Designing a minibinder against phosphoglycerate kinase

The target was phosphoglycerate kinase, with this sequence: MGLDMYAYATADTFDAEVDFIPKTAAEIAYWRKHPNLHGWMEKLYYAKGGHDIDFNCANVALTVEDLDRLEADIRAKALPFTEGFFFGESDGSEVEGDLAFIVAARAAIVEGKTVFYTAWW

The starting binder had this sequence: GIEDLKPSELEELRRQQEENLIEFIVQFRIKRAYLLKQLREEGASPEEAKEKIEEFEREMMEDYDEGMRIFLRRFIERKLAEQ

Predicted starting complex, target first:
């Protein structure tokens, strides 16, 4: 089915920023085959101590500080070049959608929710 | 194009294509098993399940074809840039 990418907001709370299992979640963003965003998230996931070998169906939370850094990288066109057989290509057309996600994610955090990213491929 | 690759580059291409196919087969089997489990839990009729499985199989083959096209283009571009 290829790389499907999701961001969610949840009122659930967790002891960890990776590999948690939410009981409820509302989708706030969707991308398909945007590997350079996925690669940015993958680096975040492992930096936070994520355990999933493939970063597939695994969750990573994003803090305000993470969103600040992600937004800067999006605007600077500095998302890491990332490839995978099923990932397709990032071609730069995604910036508007990426920035829309940042707006939605910040709003969710202001509401007291946890924002997280996951993908399936 | 591919006709510009050296014999050693063609051998490497074939090896990597085989690795891509193996990974596809593994993912195909995993995702197909997951879909069958979901259909069973939803109580899908045999006819509904067959239709959903066939749709899944078509989509997986399309994804494989796309992956191969991108992979081949990048492989060739990289090898020619190294010459």
């Amino acid at each position: 089915m290829g790389l499907d990418m999701y961001a969610y907001a949840t009122a659930d709370t967790f002891d960890a920023e990776v590999d948690f299992i939410p009981k409820t979640a509302a989708e706030i963003a969707y991308w398909r085959k945007h590997p350079n965003l996925h690669g940015w998230m993958e680096k975040l996931y492992y930096a936070k101590g994520g355990h999933d070998i493939d970063f597939n169906c695994a969750n990573v939370a994003l803090t305000v500080e993470d969103l600040d850094r992600l937004e800067a990288d999006i605007r600077a066109k500095a998302l890491p070049f990332t490839e995978g057989f099923f990932f397709g290509e990032s071609d730069g057309s995604e910036v508007e959608g990426d920035l829309a996600f940042i707006v939605a994610a910040r709003a969710a955090i202001v509401e007291g929710k946890t924002v997280f990213y996951t993908a399936w491929w | 194009g591919i006709e510009d690759l050296k014999p050693s580059e063609l051998e490497e291409l074939r090896r990597q294509q085989e690795e891509n196919l193996i990974e596809f087969i593994v993912q195909f089997r995993i995702k197909r098993a997951y879909l069958l489990k979901q259909l069973r839990e939803e109580g899908a009729s045999p006819e509904e399940a067959k239709e959903k499985i066939e749709e899944f199989e078509r989509e997986m083959m399309e994804d494989y074809d796309e992956g191969m096209r991108i992979f081949l283009r990048r492989f060739i571009e990289r090898k020619l840039a190294e010459q």

None of these binders was made or assayed; all structures and outcomes are computed predictions.

The first design carried p.Glu66Arg, a mutation predicted to hurt binding badly. The binder's Glu66, on helix 2, had formed a salt bridge with target Lys33, and with arginine there the binder could not be placed reliably on the target. Reversing the charge probably turned an attraction into a repulsion. The starting design remained the running best.

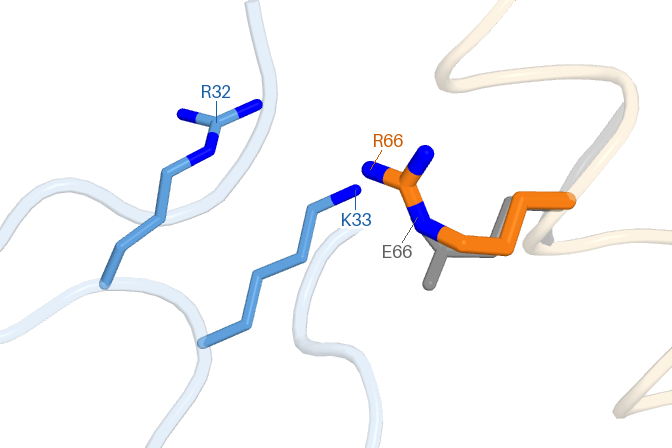
The p.Glu66Arg mutation overlaid on the earlier pose, with the old side chain in gray, the new one in orange, and target Arg32 and Lys33 in blue. Throughout, dashed lines are the polar contacts of just the one model drawn; the description keeps to bonds found in a majority of the models.

Against the running best, p.Gln27Arg was predicted to make a better binder. Gln27, on the binder's helix 1, had only grazed target Asn56, Phe86 and Trp121. Arginine lay against target Met1, Phe86 and Trp121 and formed a salt bridge with Asp54, while binder Lys31 gained a hydrogen bond to the backbone of target Gly2. The longer side chain apparently offered both a nonpolar stem for packing and a charged tip. This design became the running best.

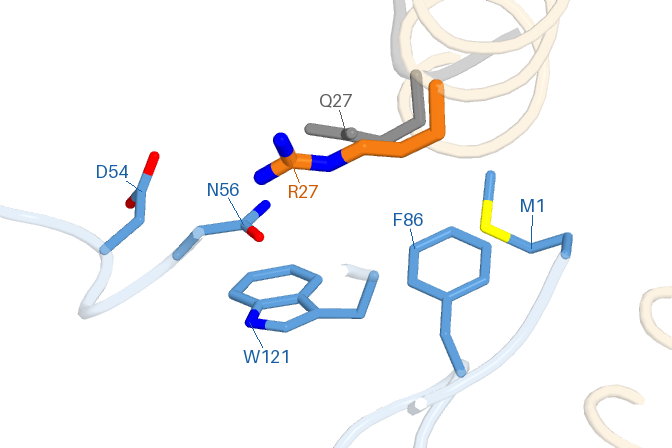
The p.Gln27Arg mutation among target Met1, Asp54, Asn56, Phe86 and Trp121.

The p.Glu23Met + p.Lys31His variant gained predicted affinity, and both mutations were kept. On helix 1, methionine rested against target Phe86 as the glutamate had, but brought no charge to the aromatic ring. Histidine retained the lysine's contacts with target Met1 and Trp120 while losing the Trp121 contact and the hydrogen bond to Gly2. These contacts did not readily explain the gain, and neither mutation could be credited alone.

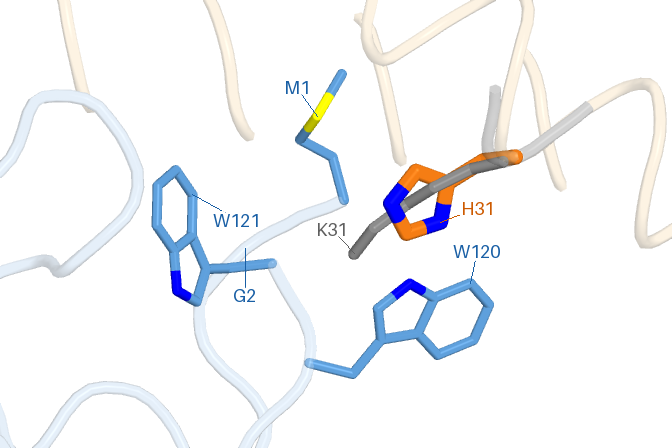
The p.Lys31His mutation beside target Met1, Gly2, Trp120 and Trp121.

The binder with p.Asp63Lys was expected to bind far less avidly than the running best and was discarded. Its Asp63, on helix 2, had formed salt bridges with target Arg32 and Lys33, touched Met1, and hydrogen-bonded to the backbone of Met1 and Gly2. The variant had no dependable binding geometry. Lysine cannot accept hydrogen bonds as a carboxylate does, and it was probably repelled by the basic pair.

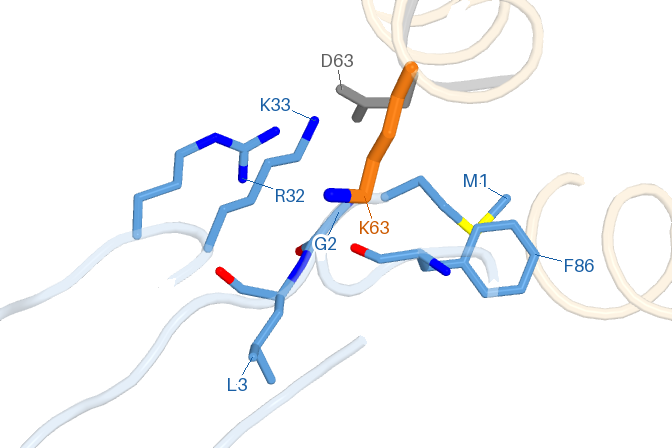
The p.Asp63Lys mutation overlaid on the earlier pose, near target Met1, Gly2, Arg32 and Lys33.

The combination p.Phe28Tyr + p.Glu59Asp + p.Gly67Ser + p.Phe71His seemed to help predicted binding, and all four mutations were carried forward. Where binder Gly67 had only brushed target Phe85, serine packed against that loop residue and hydrogen-bonded to its backbone. Binder His71 took over the phenylalanine's contact with Phe85, whereas binder Tyr28 and Asp59 had no lasting partner on the target. Elsewhere, target Trp121 gained packing and a backbone hydrogen bond with binder His31 but lost its packing with binder Arg27. Binder Asp63 lost its bond to target Gly2, and binder Arg74 its contact with target Phe81. The serine was a plausible contributor, though it was never tried alone.

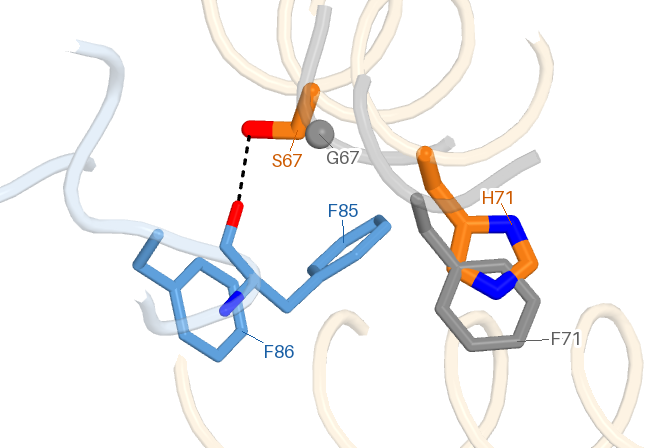
The p.Gly67Ser + p.Phe71His mutations beside target Phe85 and Phe86.

Compared with the running best, p.Asp63Trp was predicted to leave a much poorer binder and was dropped. The aspartate had still paired with target Arg32 and Lys33 and touched Met1, and no convincing complex emerged with tryptophan. A bulky, neutral indole could not replace those salt bridges and may also have crowded the site.

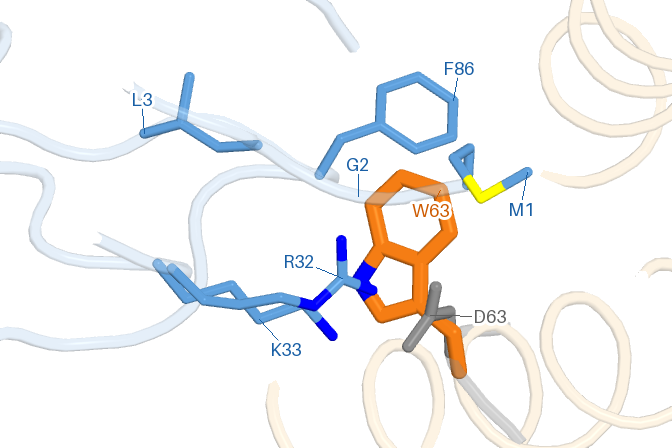
The p.Asp63Trp mutation overlaid on the earlier pose, near target Met1, Arg32, Lys33 and Phe86.

The p.Arg27Tyr + p.Glu66Trp variant lost a great deal of computed affinity and was not kept. Binder Arg27 had lain against target Phe86 and hydrogen-bonded to the backbone of Trp121, while binder Glu66 had paired with target Lys33. With large aromatic side chains at both positions, the binder's placement became uncertain. Either mutation, or both, could have been responsible.

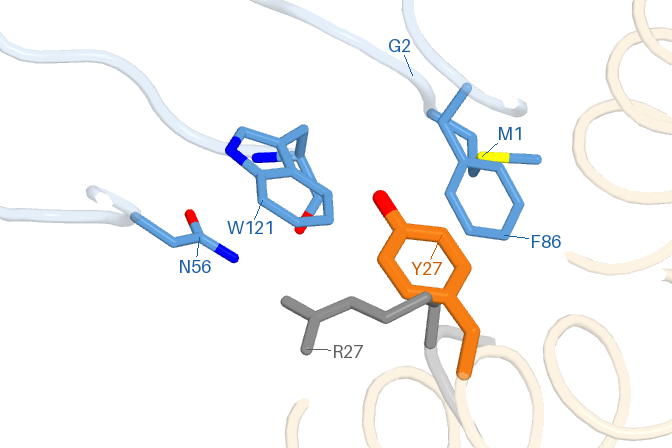
The p.Arg27Tyr mutation among target Met1, Asn56, Phe86 and Trp121.

The binder with p.Phe24Leu was expected to bind more avidly than the running best, which it replaced. Its Phe24, on helix 1, had scarcely reached target Phe86, whereas leucine settled against target Met1. A smaller aliphatic side chain may have fitted this nonpolar patch more comfortably, although binder Arg74 stopped packing against target Glu89.

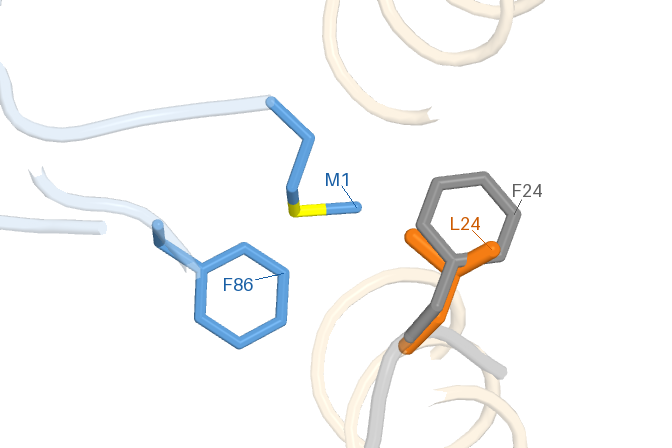
The p.Phe24Leu mutation beside target Met1 and Phe86.

The p.His31Tyr mutation appeared to hurt modelled binding severely and was rejected. Binder His31 had nestled against target Met1, Trp120 and Trp121, with hydrogen bonds to Trp120 and to the backbone of Trp121. The tyrosine variant found no reliable pose. Its longer ring probably could not put a polar group where the compact imidazole had.

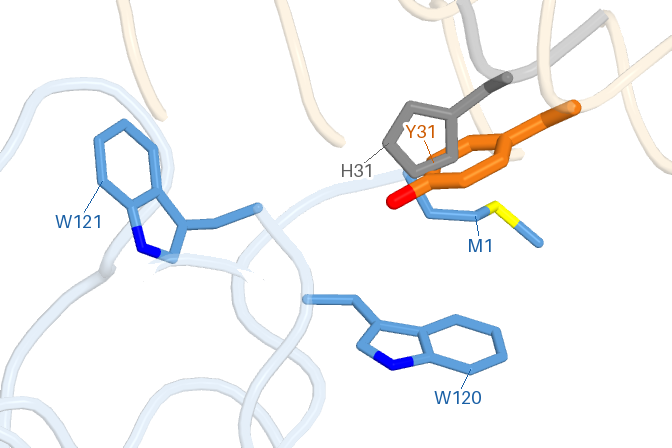
The p.His31Tyr mutation among target Met1, Trp120 and Trp121.

Against the running best, p.Leu24Met + p.His31Arg + p.Met60Ala + p.Arg78Met was predicted to give a poorer binder and was set aside. Binder Met24 and Ala60 still touched target Met1, but the mutation at 78 removed a salt bridge with target Glu83. Binder Arg31 stayed against target Met1 and Trp120, bonded to the backbone of Gly2 and Trp120, and paired with Asp4, yet it lost Trp121 and came close to the like-charged Arg32. New packing of binder Phe56 against target Met1, and of binder Arg74 against target Glu89, did not make up the difference. Repulsion and the lost salt bridge were both possible causes.

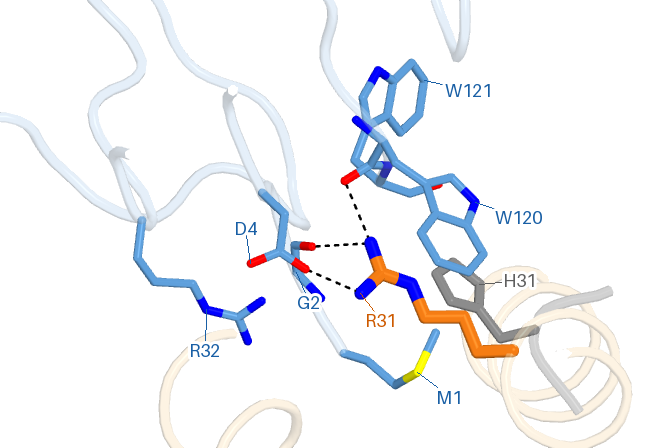
The p.His31Arg mutation among target Met1, Gly2, Asp4, Arg32, Trp120 and Trp121.

The p.His31Phe variant lost much of its predicted affinity, so the histidine stayed. No trustworthy pose remained to show contacts with target Met1, Trp120 or Trp121. Phenylalanine keeps an aromatic ring but lacks histidine's hydrogen-bonding nitrogens. Together with the tyrosine result, this suggested that ring size and the placement of polar atoms mattered more than aromatic character.

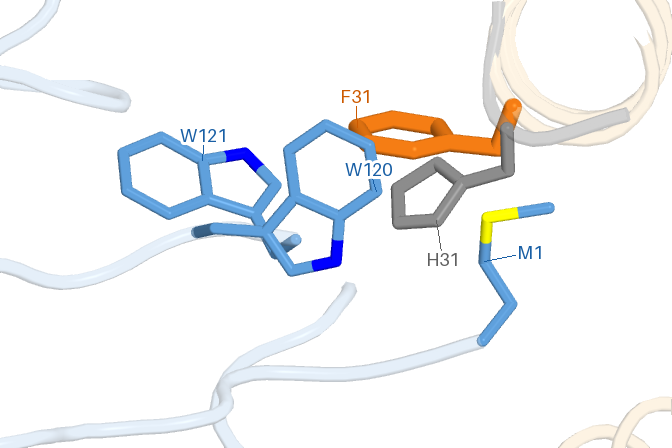
The p.His31Phe mutation overlaid on the earlier pose, near target Met1, Trp120 and Trp121.

The binder with p.Arg27Gln was expected to bind about as avidly as the running best, which kept its arginine. Both side chains touched target Met1 and Phe86 and hydrogen-bonded to the backbone of Trp121, and in the variant binder Phe56 also reached Met1. The arginine's salt bridge with target Asp54 was absent by this stage, which may explain why a once helpful mutation could be undone at little cost.

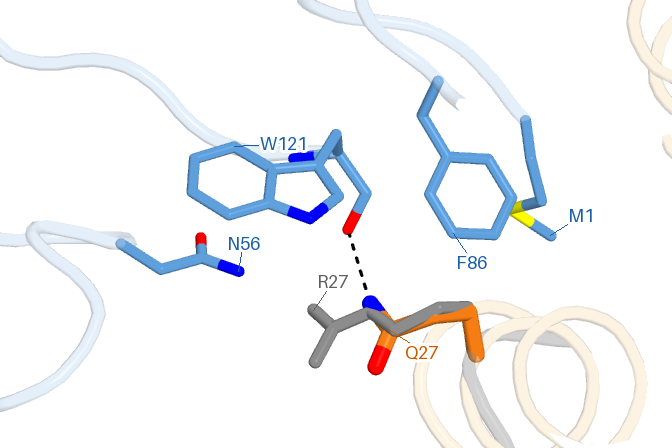
The p.Arg27Gln mutation among target Met1, Asn56, Phe86 and Trp121.

The combination p.Leu24Val + p.His31Met + p.Glu66Asp + p.Met68Lys was predicted to hurt greatly and was abandoned. In order, the replaced residues had engaged target Met1, the patch around Trp120 and Trp121, Lys33, and Phe85. The new complex was too uncertain to interpret. Losing the histidine's hydrogen bonds or bringing a charge up to Phe85 might have done the damage, but the effects could not be separated.

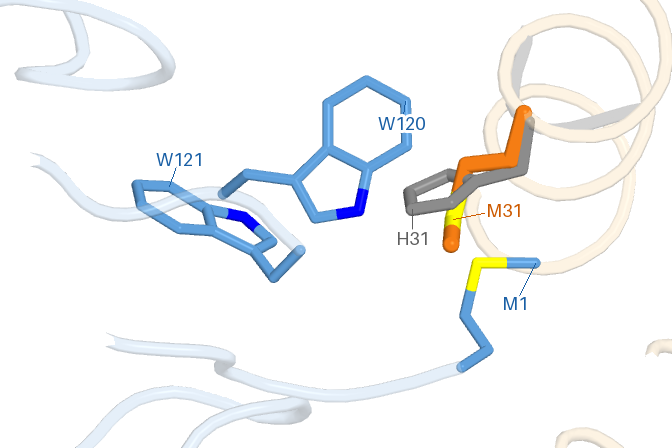
The p.His31Met mutation overlaid on the earlier pose, near target Met1, Trp120 and Trp121.

On its own, p.Leu24Val was predicted to leave binding about level with the running best, and leucine was retained. Valine exchanged the contact with target Met1 for contacts with Phe85 and Phe86. The position apparently accepted either modest aliphatic side chain, so valine alone was unlikely to account for the preceding result.

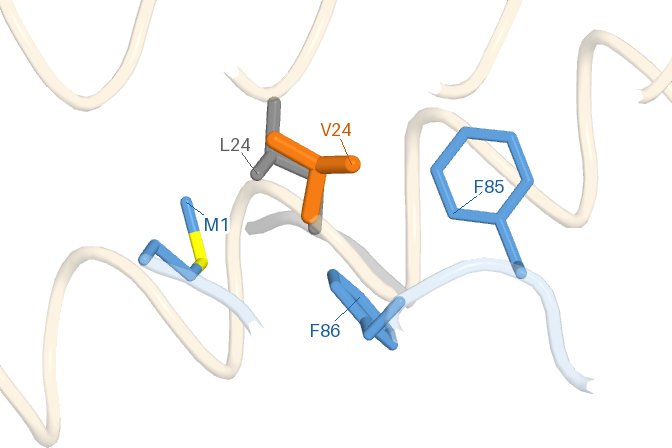
The p.Leu24Val mutation beside target Met1, Phe85 and Phe86.

The p.Met23Glu variant roughly kept its computed affinity and was not adopted. Methionine had touched target Phe85 and Phe86, whereas glutamate touched only Phe86. Binder Leu24, Arg27 and Phe56 picked up contacts with target Phe86, Trp121 and Met1, respectively, perhaps in compensation. This reversion hinted that histidine had mattered more in the earlier p.Glu23Met + p.Lys31His pair, though the binder had since changed elsewhere.

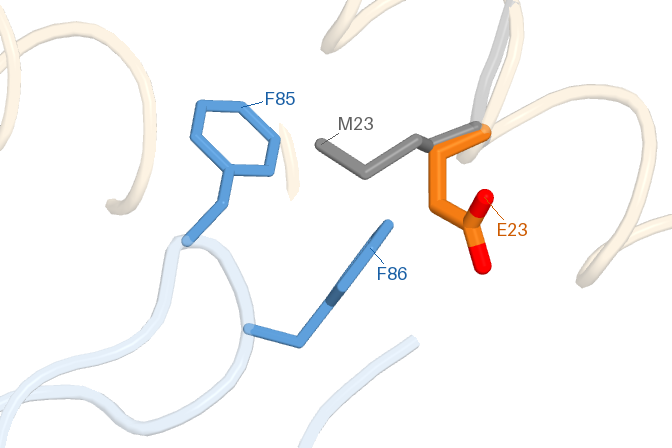
The p.Met23Glu mutation beside target Phe85 and Phe86.

The binder with p.Asp63Leu was expected to bind much less avidly than the running best and was discarded. The aspartate had held target Arg32 and Lys33 through salt bridges, and Met1 through packing and a backbone hydrogen bond. Leucine gave no well-defined complex. Since it is neutral and fairly close to aspartate in shape, the missing carboxylate was the simplest explanation for all three losses at this position.

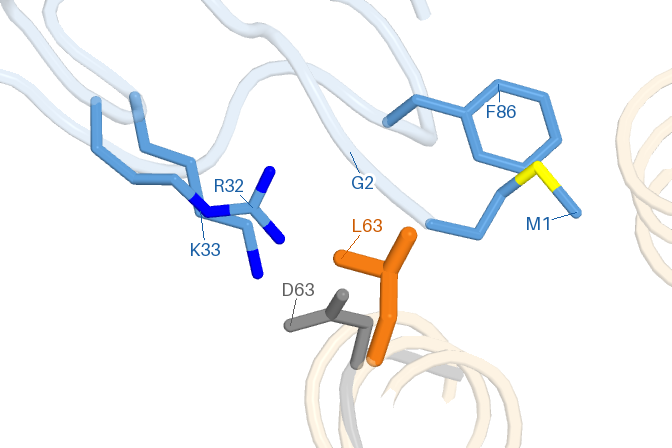
The p.Asp63Leu mutation overlaid on the earlier pose, near target Met1, Gly2, Arg32 and Lys33.

The p.Glu66Tyr mutation seemed to do little to predicted binding, and glutamate stayed. Tyrosine lay against target Lys33 in place of the salt bridge, while binder Asp63 lost its packing and hydrogen bond with target Met1. The ion pair at 66 thus appeared replaceable, suggesting that arginine had fared badly there because of its positive charge.

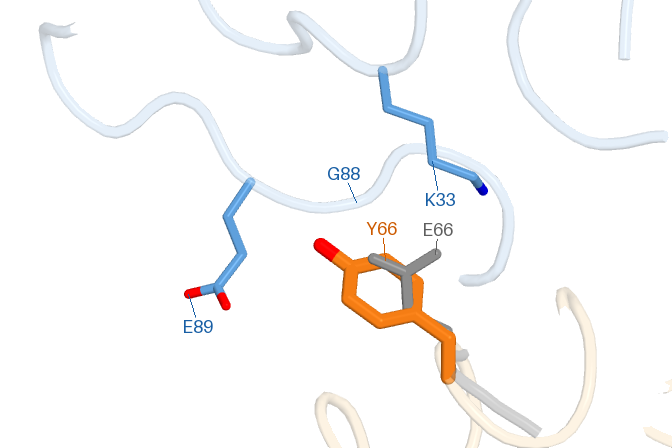
The p.Glu66Tyr mutation beside target Lys33, Gly88 and Glu89.

Against the running best, p.Arg73Ala was predicted to make a poorer binder and was rejected. Arg73, on the binder's helix 2, had formed a salt bridge with target Glu89, whereas alanine made no persistent contact. Binder Arg74 regained its packing against Glu89, but this apparently did not offset the lost charge pair.

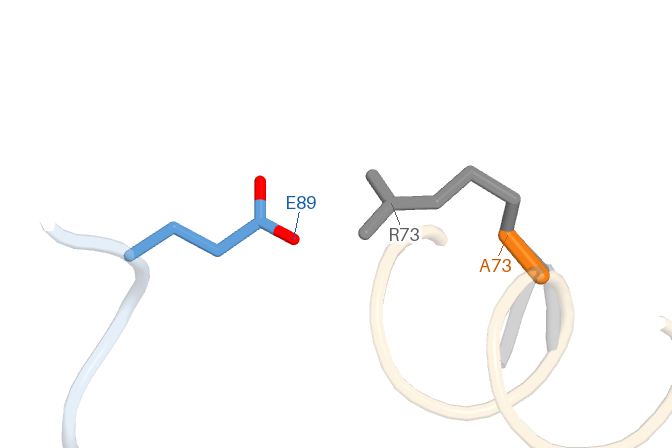
The p.Arg73Ala mutation beside target Glu89.

The best design overall carried p.Glu23Met + p.Phe24Leu + p.Gln27Arg + p.Phe28Tyr + p.Lys31His + p.Glu59Asp + p.Gly67Ser + p.Phe71His. It was predicted to bind far better than the starting design, with a confidently modelled interface. Its sequence was: GIEDLKPSELEELRRQQEENLIMLIVRYRIHRAYLLKQLREEGASPEEAKEKIEEFERDMMEDYDESMRIHLRRFIERKLAEQ

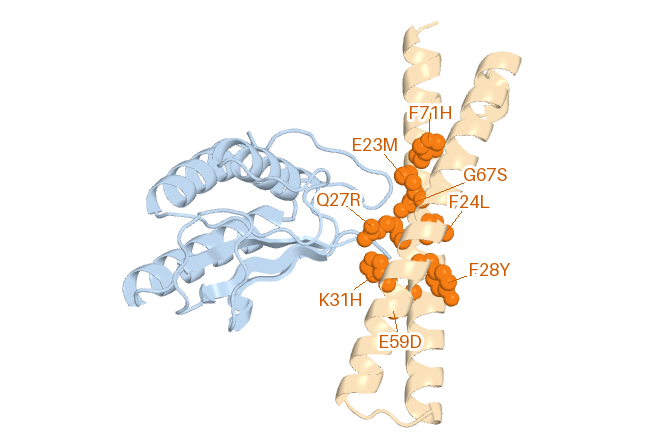
The whole final complex, with the target in pale blue, the binder in pale orange, and side chains that differ from the start as orange spheres.

The predictions most clearly favored a binder with aspartate at 63, facing target Arg32, Lys33 and Met1, and histidine at 31, fitted against target Met1, Trp120 and Trp121. They also favored arginine at 73 opposite target Glu89. Binder Arg74 and Arg78 extended that charge pairing to target Glu83, and binder Ser67, Met68 and His71 helped cover target Phe85, although none of these five was varied alone. There was more latitude elsewhere on the binder: leucine or valine served at 24, and in the final background so did methionine or glutamate at 23, arginine or glutamine at 27, and glutamate or tyrosine at 66. The predictions argued against removing the carboxylate at 63, placing phenylalanine or tyrosine at 31, introducing a positive charge at 66, or trimming away the arginine at 73.